# Mutating a minibinder against NusB

The target is the transcription antitermination protein NusB from Actinomycetota.

Target sequence: MGVGRRRARRDALFILYQMDLMRVDAESGLLRAERSGVLVDEYTRRLVRGAWECRDKLDAALQKHLRGWALDRLAPLERNILRMAAFELRENSDVPTSVALDEAVGLAKRYCSNEAGALVNGVLAALAAERVTEHNRDATGTEQGVDEPSAE

Starting binder sequence: MEKVTFSEKSAILEEKLSAQDLNFIRRWANEASEDDDPEEKEFLTSIIVTILEANGIDYDEEDARDLLRDLVRFFQQ

Structure prediction before any mutation:
């Protein structure tokens, strides 16, 4: 049994933050964490590698919902919370949308500020709604019965 | 060497760190406790060392632990 995914997300966030500050890749960040003595969970590895490998796609998606804010204007911790959560929402479908969003907001409130939590919530909700609107309109009638989800 | 007080260490951080990095260290120090397990303390100390290195502050891990301890005492008062 591995560590809980909440702990794994926190560890992944801190590795991503460290990578951002040092401008190093995922393998370097993971190796540095292992040398510090922490046991790096497999979910932590997945989050760090996935967010890094998909970073151009994730950043582009996030930037669309940061109106008035450039992603690189955010504190590194805030932008890496967004990247990690966007990876969970868009590329790692075994995580429910509400869980990914709630966990990201929790991290922002705990390690940044309540204001950062509100920012993260707004951006990720918009990101999820964009993807959910396209994906769930195609499939969503099942939950709501045969109610037509809206004409395309 | 022994002339560096806590407020002098804090002033050095304020001079050399971005407000964002300083805020992370401050928030971290508020959450750190003597009761944290040793592995977690070591991991988190490495994060502080990374922040210092990224900003041209050449602290080793022993100095970073002392700094973290001082920050925890400061914010717990």
């Amino acid at each position: 049994m591995g560590v809980g995914r909440r702990r794994a997300r926190r560890d992944a966030l801190f590795i991503l933050y460290q990578m951002d500050l040092m401008r190093v890749d995922a393998e370097s960040g993971l190796l540095r964490a292992e040398r510090s003595g922490v046991l790096v969970d497999e979910y932590t590895r997945r989050l760090v590698r996935g967010a890094w490998e998909c970073r151009d796609k994730l950043d582009a998606a996030l930037q669309k919902h940061l109106r008035g804010w450039a992603l690189d204007r955010l504190a590194p911790l805030e932008r890496n919370i967004l990247r990690m959560a966007a990876f969970e929402l868009r590329e790692n479908s075994d995580v429910p949308t509400s869980v990914a969003l709630d966990e990201a907001v929790g991290l922002a409130k705990r390690y940044c500020s309540n204001e950062a939590g509100a920012l993260v919530n707004g951006v990720l909700a918009a990101l999820a709604a964009e993807r959910v609107t396209e994906h769930n309109r195609d499939a969503t009638g099942t939950e709501q019965g045969v109610d037509e989800p809206s004409a395309e | 060497m022994e002339k560096v007080t806590f407020s002098e260490k804090s002033a050095i951080l304020e001079e050399k760190l971005s407000a964002q990095d300083l805020n992370f260290i401050r928030r971290w120090a508020n959450e750190a406790s003597e009761d944290d397990d040793p592995e977690e303390k070591e991991f988190l100390t490495s994060i502080i060392v990374t922040i210092l290195e990224a900003n041209g502050i050449d602290y080793d891990e022993e100095d970073a632990r002392d700094l973290l301890r001082d920050l925890v005492r400061f914010f717990q008062q």

Every structure and every effect on binding described here comes from a computational prediction, not from a measurement.

## The target surface around Phe14 and Tyr111

Is E31I/I47T predicted to make the starting design a weaker binder?

Result: No, a far stronger one in the prediction, and this variant becomes the parent. Binder Ile31 gives up glutamate's salt bridge to target Arg110 but still lies against Arg110 and Tyr111. Binder Thr47 stays against target Phe14 and Tyr17 and now hydrogen-bonds to Gln18, which isoleucine could only touch. Threonine's methyl and hydroxyl plausibly suit this partly aromatic, partly polar patch, though either mutation could account for the gain.

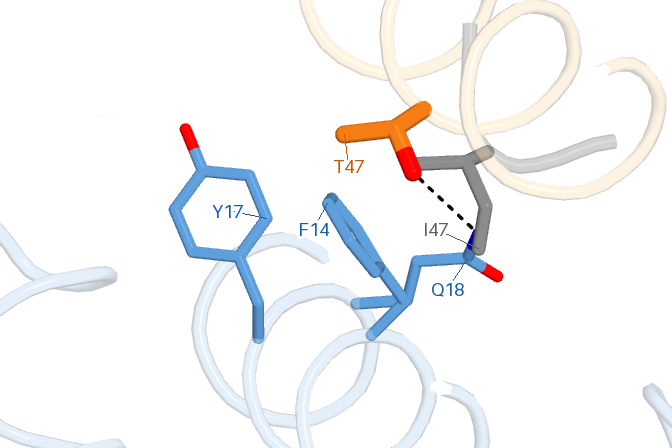
I47T beside target Phe14, Tyr17 and Gln18, with the old side chain gray, the new one orange and target residues blue. The close-ups each come from a single predicted structure, whose polar contacts are dashed; a bond that most other predictions lack is treated as absent in the text.

Would swapping the parent for the E39D/S46H variant improve predicted binding?

Result: No, it is a lateral change, and the parent stays. Binder Asp39, though shorter than glutamate, keeps the salt bridges to target Arg7 and Arg10. Binder His46 trades serine's hydrogen bond to target Gln18 for contact with Ser36.

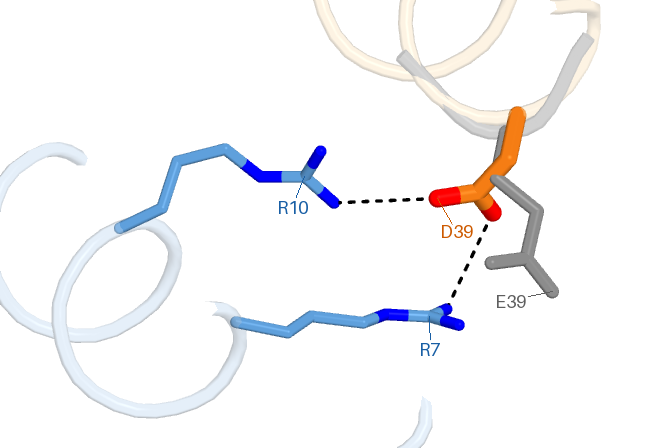
E39D near target Arg7 and Arg10, with the old binder laid onto the new pose.

Does F43G/L44F enhance modelled binding?

Result: No, modelled binding is essentially unaltered. Binder Phe43 rests against target Asp11, Phe14, Ile15 and Val38, and glycine surrenders nearly all of that. Binder Phe44 only grazes target Phe14, whereas leucine meets both Phe14 and Tyr111. Contacts shift elsewhere, but they do not clearly explain why these losses are tolerated.

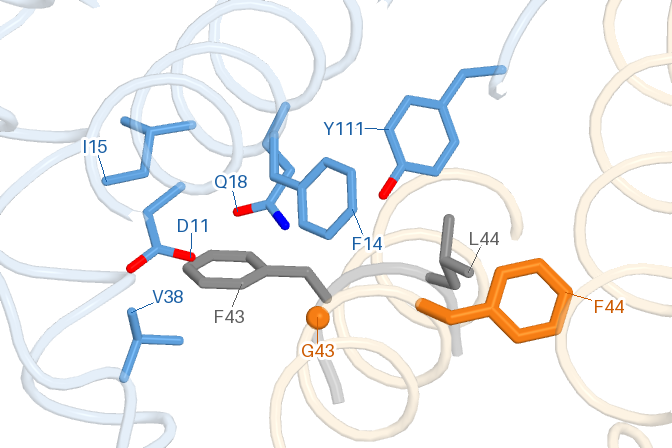
F43G/L44F with target Asp11, Phe14, Ile15, Val38 and Tyr111.

Is R27E/I31V expected to raise or reduce affinity?

Result: It is expected to reduce it greatly. Binder Arg27 hydrogen-bonds to the backbone of target Lys109 and Arg110 and lies along Tyr111 and Cys112, while Glu27 holds no lasting contact. A target helix ends here, and its exposed carbonyls probably favor a hydrogen-bond donor over an acid. The smaller binder Val31 also loses target Tyr111, so both mutations may contribute.

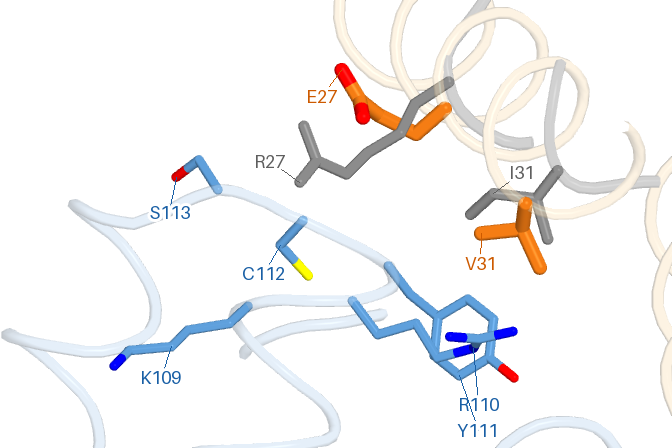
R27E/I31V beside target Lys109 through Ser113.

Suppose F43M/F75Y were present. Would the design be a poorer binder in the model?

Result: No, a better one is predicted, and both mutations join the parent. Binder Met43 keeps phenylalanine's contacts with target Asp11, Phe14 and Val38, though not Ile15, and binder Glu39 no longer sits close to the like-charged target Asp11. A flexible side chain may fit this site more comfortably. Binder position 75 makes no stable target contact before or after, but an indirect effect cannot be excluded.

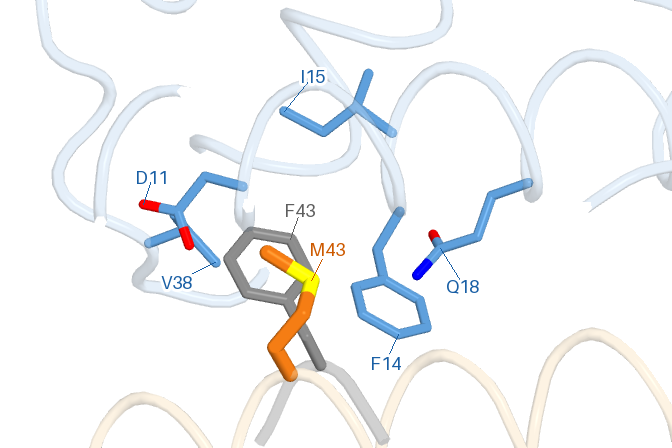
F43M among target Asp11, Phe14, Ile15 and Val38.

## The ends of binder helix 3

Does E39S/D63S weaken predicted binding?

Result: No, predicted binding is about the same. Binder Ser39 replaces a salt bridge to target Arg7 with a hydrogen bond to Arg10, which suggests that this charge pair is dispensable. Binder position 63 stays off the interface.

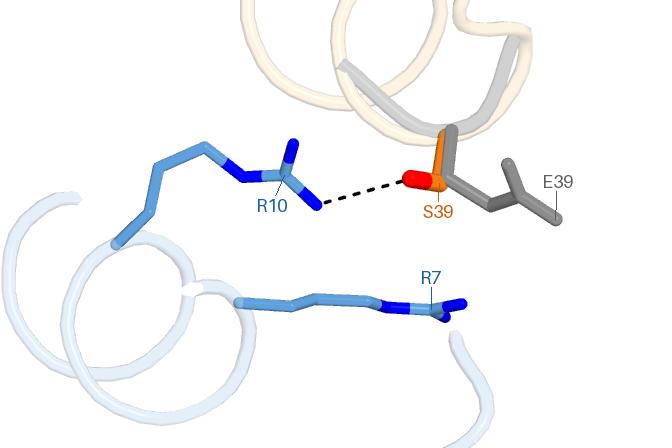
E39S beside target Arg7 and Arg10.

Would the E39S/E42L variant be a computed improvement on the parent?

Result: No, it is a sideways step. Binder Ser39 again hydrogen-bonds to target Arg10. Binder Leu42 reaches target Gly37 and Val38, where glutamate has no steady partner, yet the added contact brings no net benefit.

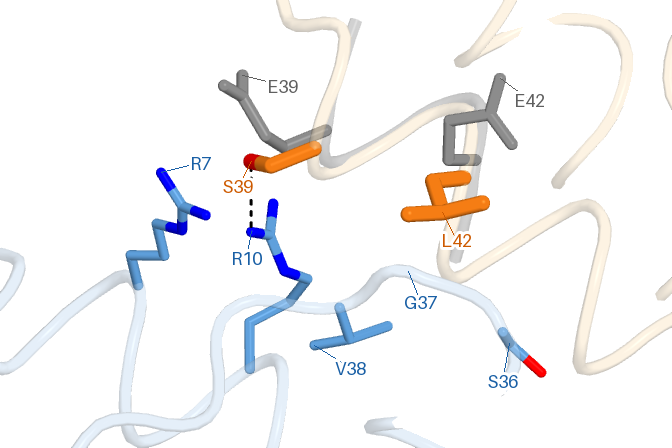
E39S/E42L with target Arg7, Arg10, Gly37 and Val38.

Does E40K/A54M enhance binding in the prediction?

Result: No, predicted binding hardly moves. Binder Lys40 loses glutamate's salt bridge to target Arg110 and hydrogen bond to Tyr111, and places a positive charge near Arg110. Other changes may compensate: binder Glu34 now pairs with that arginine, and binder Met54 covers target Leu21 and Met22, where alanine only brushes Leu21.

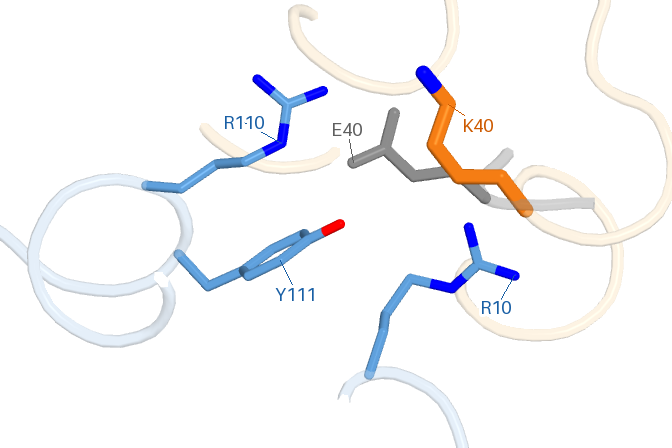
E40K near target Arg10, Arg110 and Tyr111.

## The center and margins of the interface

Is M43Y/I51F expected to be affinity-enhancing or affinity-reducing?

Result: It is expected to be strongly reducing. Binder Tyr43 still meets target Asp11, Phe14 and Val38, and binder Phe51 still meets target Tyr17 and Leu21, so the contacts do not explain the drop. One or both rigid rings may fit less well than the side chains they replace.

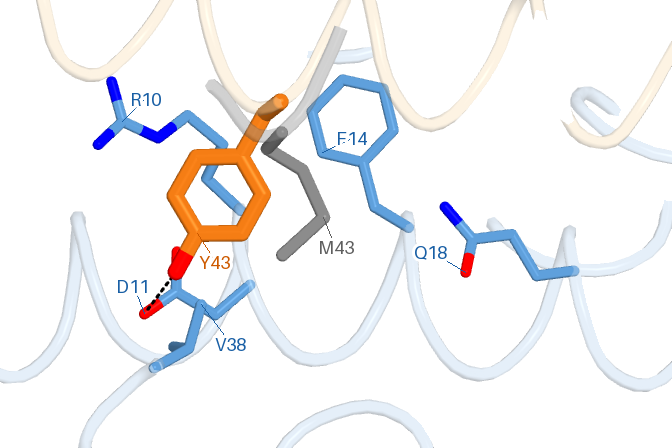
M43Y among target Asp11, Phe14 and Val38.

Suppose the parent carried Q20L/L44V. Would it be predicted to bind more poorly?

Result: Yes, poorer binding is predicted. Binder position 20 touches target Ala75 either way, but binder Val44 loses leucine's contacts with target Phe14 and Tyr111. Since F43G/L44F tolerates a similar loss, valine's smaller size or lower helix propensity may matter more than those contacts, and Q20L may share the blame.

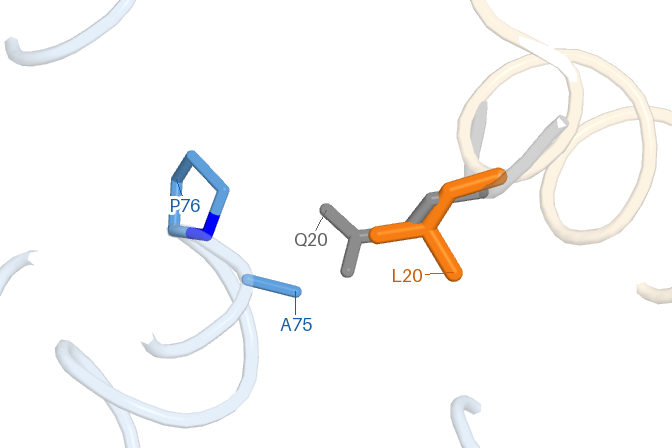
Q20L beside target Ala75 and Pro76.

Does R27K/A54V make the modelled binding weaker?

Result: No, modelled binding is roughly unchanged. Binder Lys27 loses arginine's hydrogen bonds to the target backbone but remains against Tyr111 and Cys112. Binder Val54 gains contact with target Leu21 and Met22. Both changes could be minor, or they could offset each other.

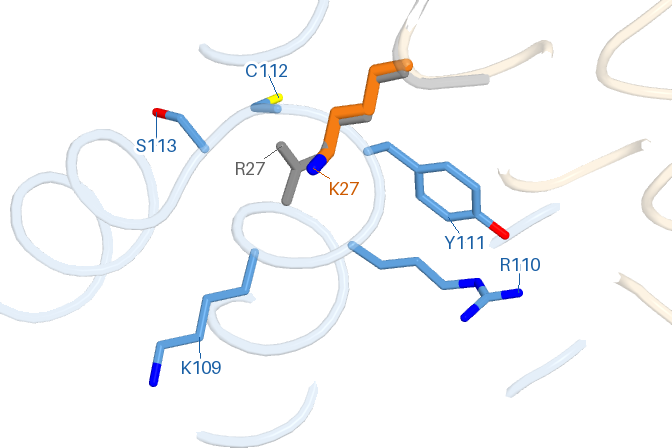
R27K alongside target Lys109 through Ser113.

Would replacing the parent with the A29V/E61I variant improve expected binding?

Result: No, the two come out about level. Neither binder position engages the target steadily before or after mutation, so the added hydrophobic groups have no evident partner on NusB.

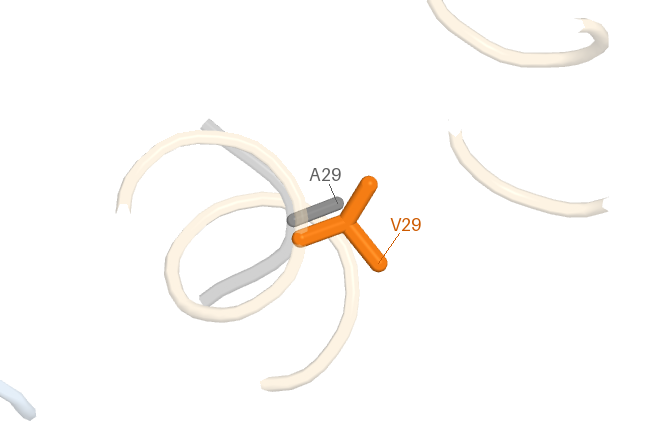
A29V, with no target residue close enough to be drawn.

## Binder helix 2 and the neighboring hydrophobic patch

Does R27Q/E40M enhance computed binding?

Result: Yes, computed binding improves, and this variant becomes the parent. Binder Gln27 lacks arginine's packing but hydrogen-bonds to the backbone of target Arg110 and Cys112. Binder Met40 gives up glutamate's polar bonds, stays against target Arg10 and Tyr111, and adds Phe14. Binder Asp37 also gains a salt bridge to target Arg7. Nonpolar cover for the aromatic patch is a plausible cause, although this pair does not isolate it.

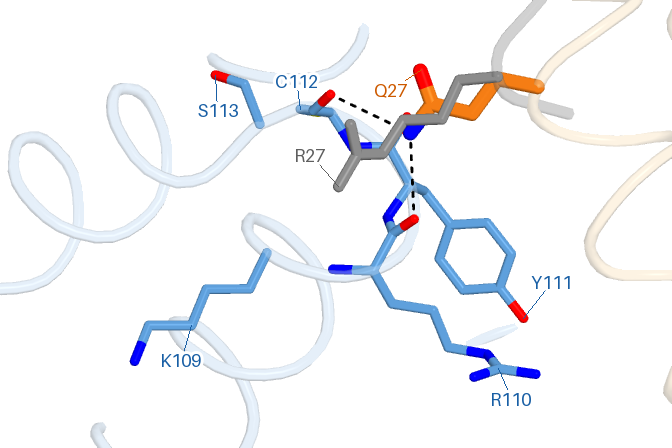
R27Q beside target Lys109 through Ser113.

Is Q27N/I31P expected to increase or decrease affinity?

Result: A large decrease is expected. Binder Asn27, a carbon shorter than glutamine, loses the bonds to the target backbone, and binder Pro31 loses target Arg110 and Tyr111. Binder Trp28 also parts from target Phe14, Tyr17 and Leu77. Proline cannot donate a helical backbone hydrogen bond, so a distorted helix 2 may explain this wider damage.

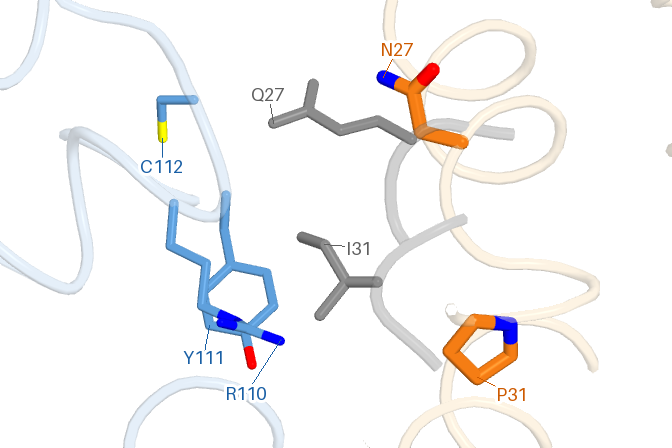
Q27N/I31P near target Arg110, Tyr111 and Cys112.

Suppose I31L/M43R were introduced. Would predicted binding suffer?

Result: Yes, the variant is predicted to be a far poorer binder. Binder Leu31 keeps isoleucine's partners. Binder Arg43 forms a salt bridge with target Asp11 and stays on Phe14 and Val38, but loses Ile15. Burying a charge among these nonpolar groups may cost more than the bridge returns. Binder Gln27 also loses its bond to target Arg110, so helix 2 may contribute too.

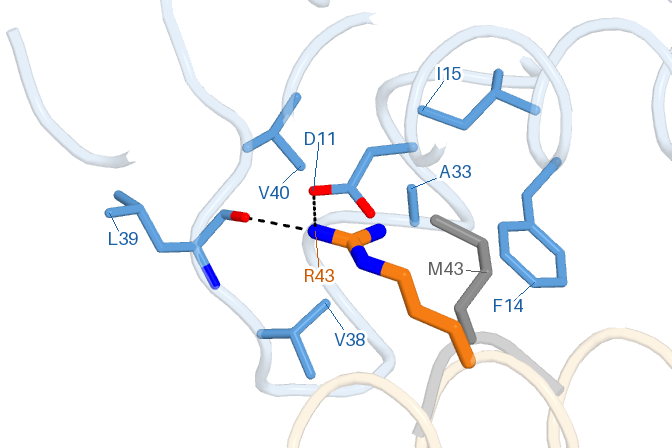
M43R among target Asp11, Phe14, Ile15 and Val38.

Is F24R/Q27R predicted to make the parent a weaker binder?

Result: No, a stronger one is predicted, and both mutations are kept. Binder Phe24 only skims target Tyr111, whereas Arg24 forms a salt bridge with target Glu78. The restored binder Arg27 keeps glutamine's backbone partners, adds target Lys109, and lies against Tyr111 and Cys112. Either arginine, or both, may supply the gain.

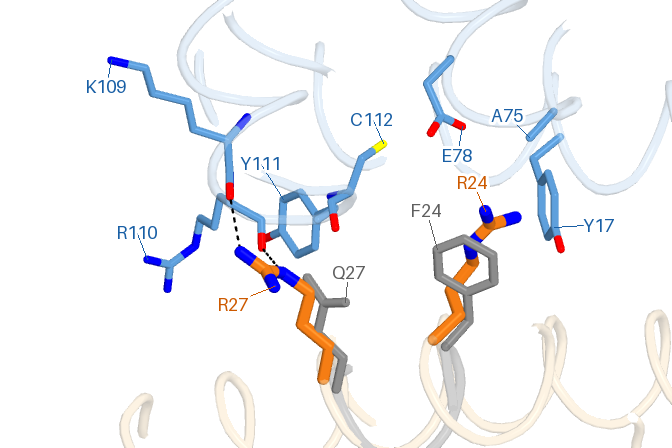
F24R/Q27R with target Glu78 and Lys109 through Cys112.

## The whole interface

The best design carries F24R/E31I/E40M/F43M/I47T/F75Y and is predicted to bind far better than the starting one.

Final binder sequence: MEKVTFSEKSAILEEKLSAQDLNRIRRWANIASEDDDPEMKEMLTSTIVTILEANGIDYDEEDARDLLRDLVRFYQQ

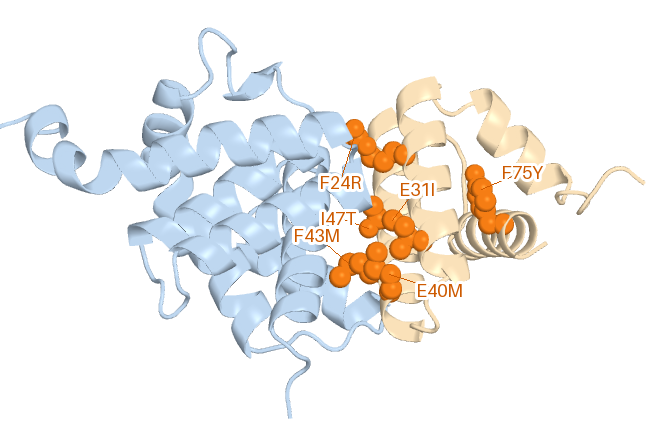
The final complex, with the target pale blue, the binder pale orange and side chains that differ from the start as orange spheres.

The predictions favor a largely nonpolar center over target Phe14, Tyr17 and Tyr111, supplied by binder Trp28, Ile31, Met40, Met43 and Leu44. Trp28 is never mutated, so its importance is inferred from contacts alone. Beside this center, the small polar binder residues Ser46 and Thr47 hydrogen-bond to target Gln18.

At the rim, the predictions favor a long hydrogen-bond donor at binder position 27, with arginine making the fullest contact with target Lys109 through Cys112. The best design also matches charges, with binder Arg24 facing target Glu78 and binder Asp35, Asp37 and Glu53 facing target arginines. Variants at binder positions 39, 42 and 54 make little net difference.

The predictions disfavor variants with an acidic or short side chain at binder position 27, valine, leucine or proline at 31, tyrosine or arginine at 43, or valine at 44. Each of these appears with a second mutation, so they are cautions drawn from pairs.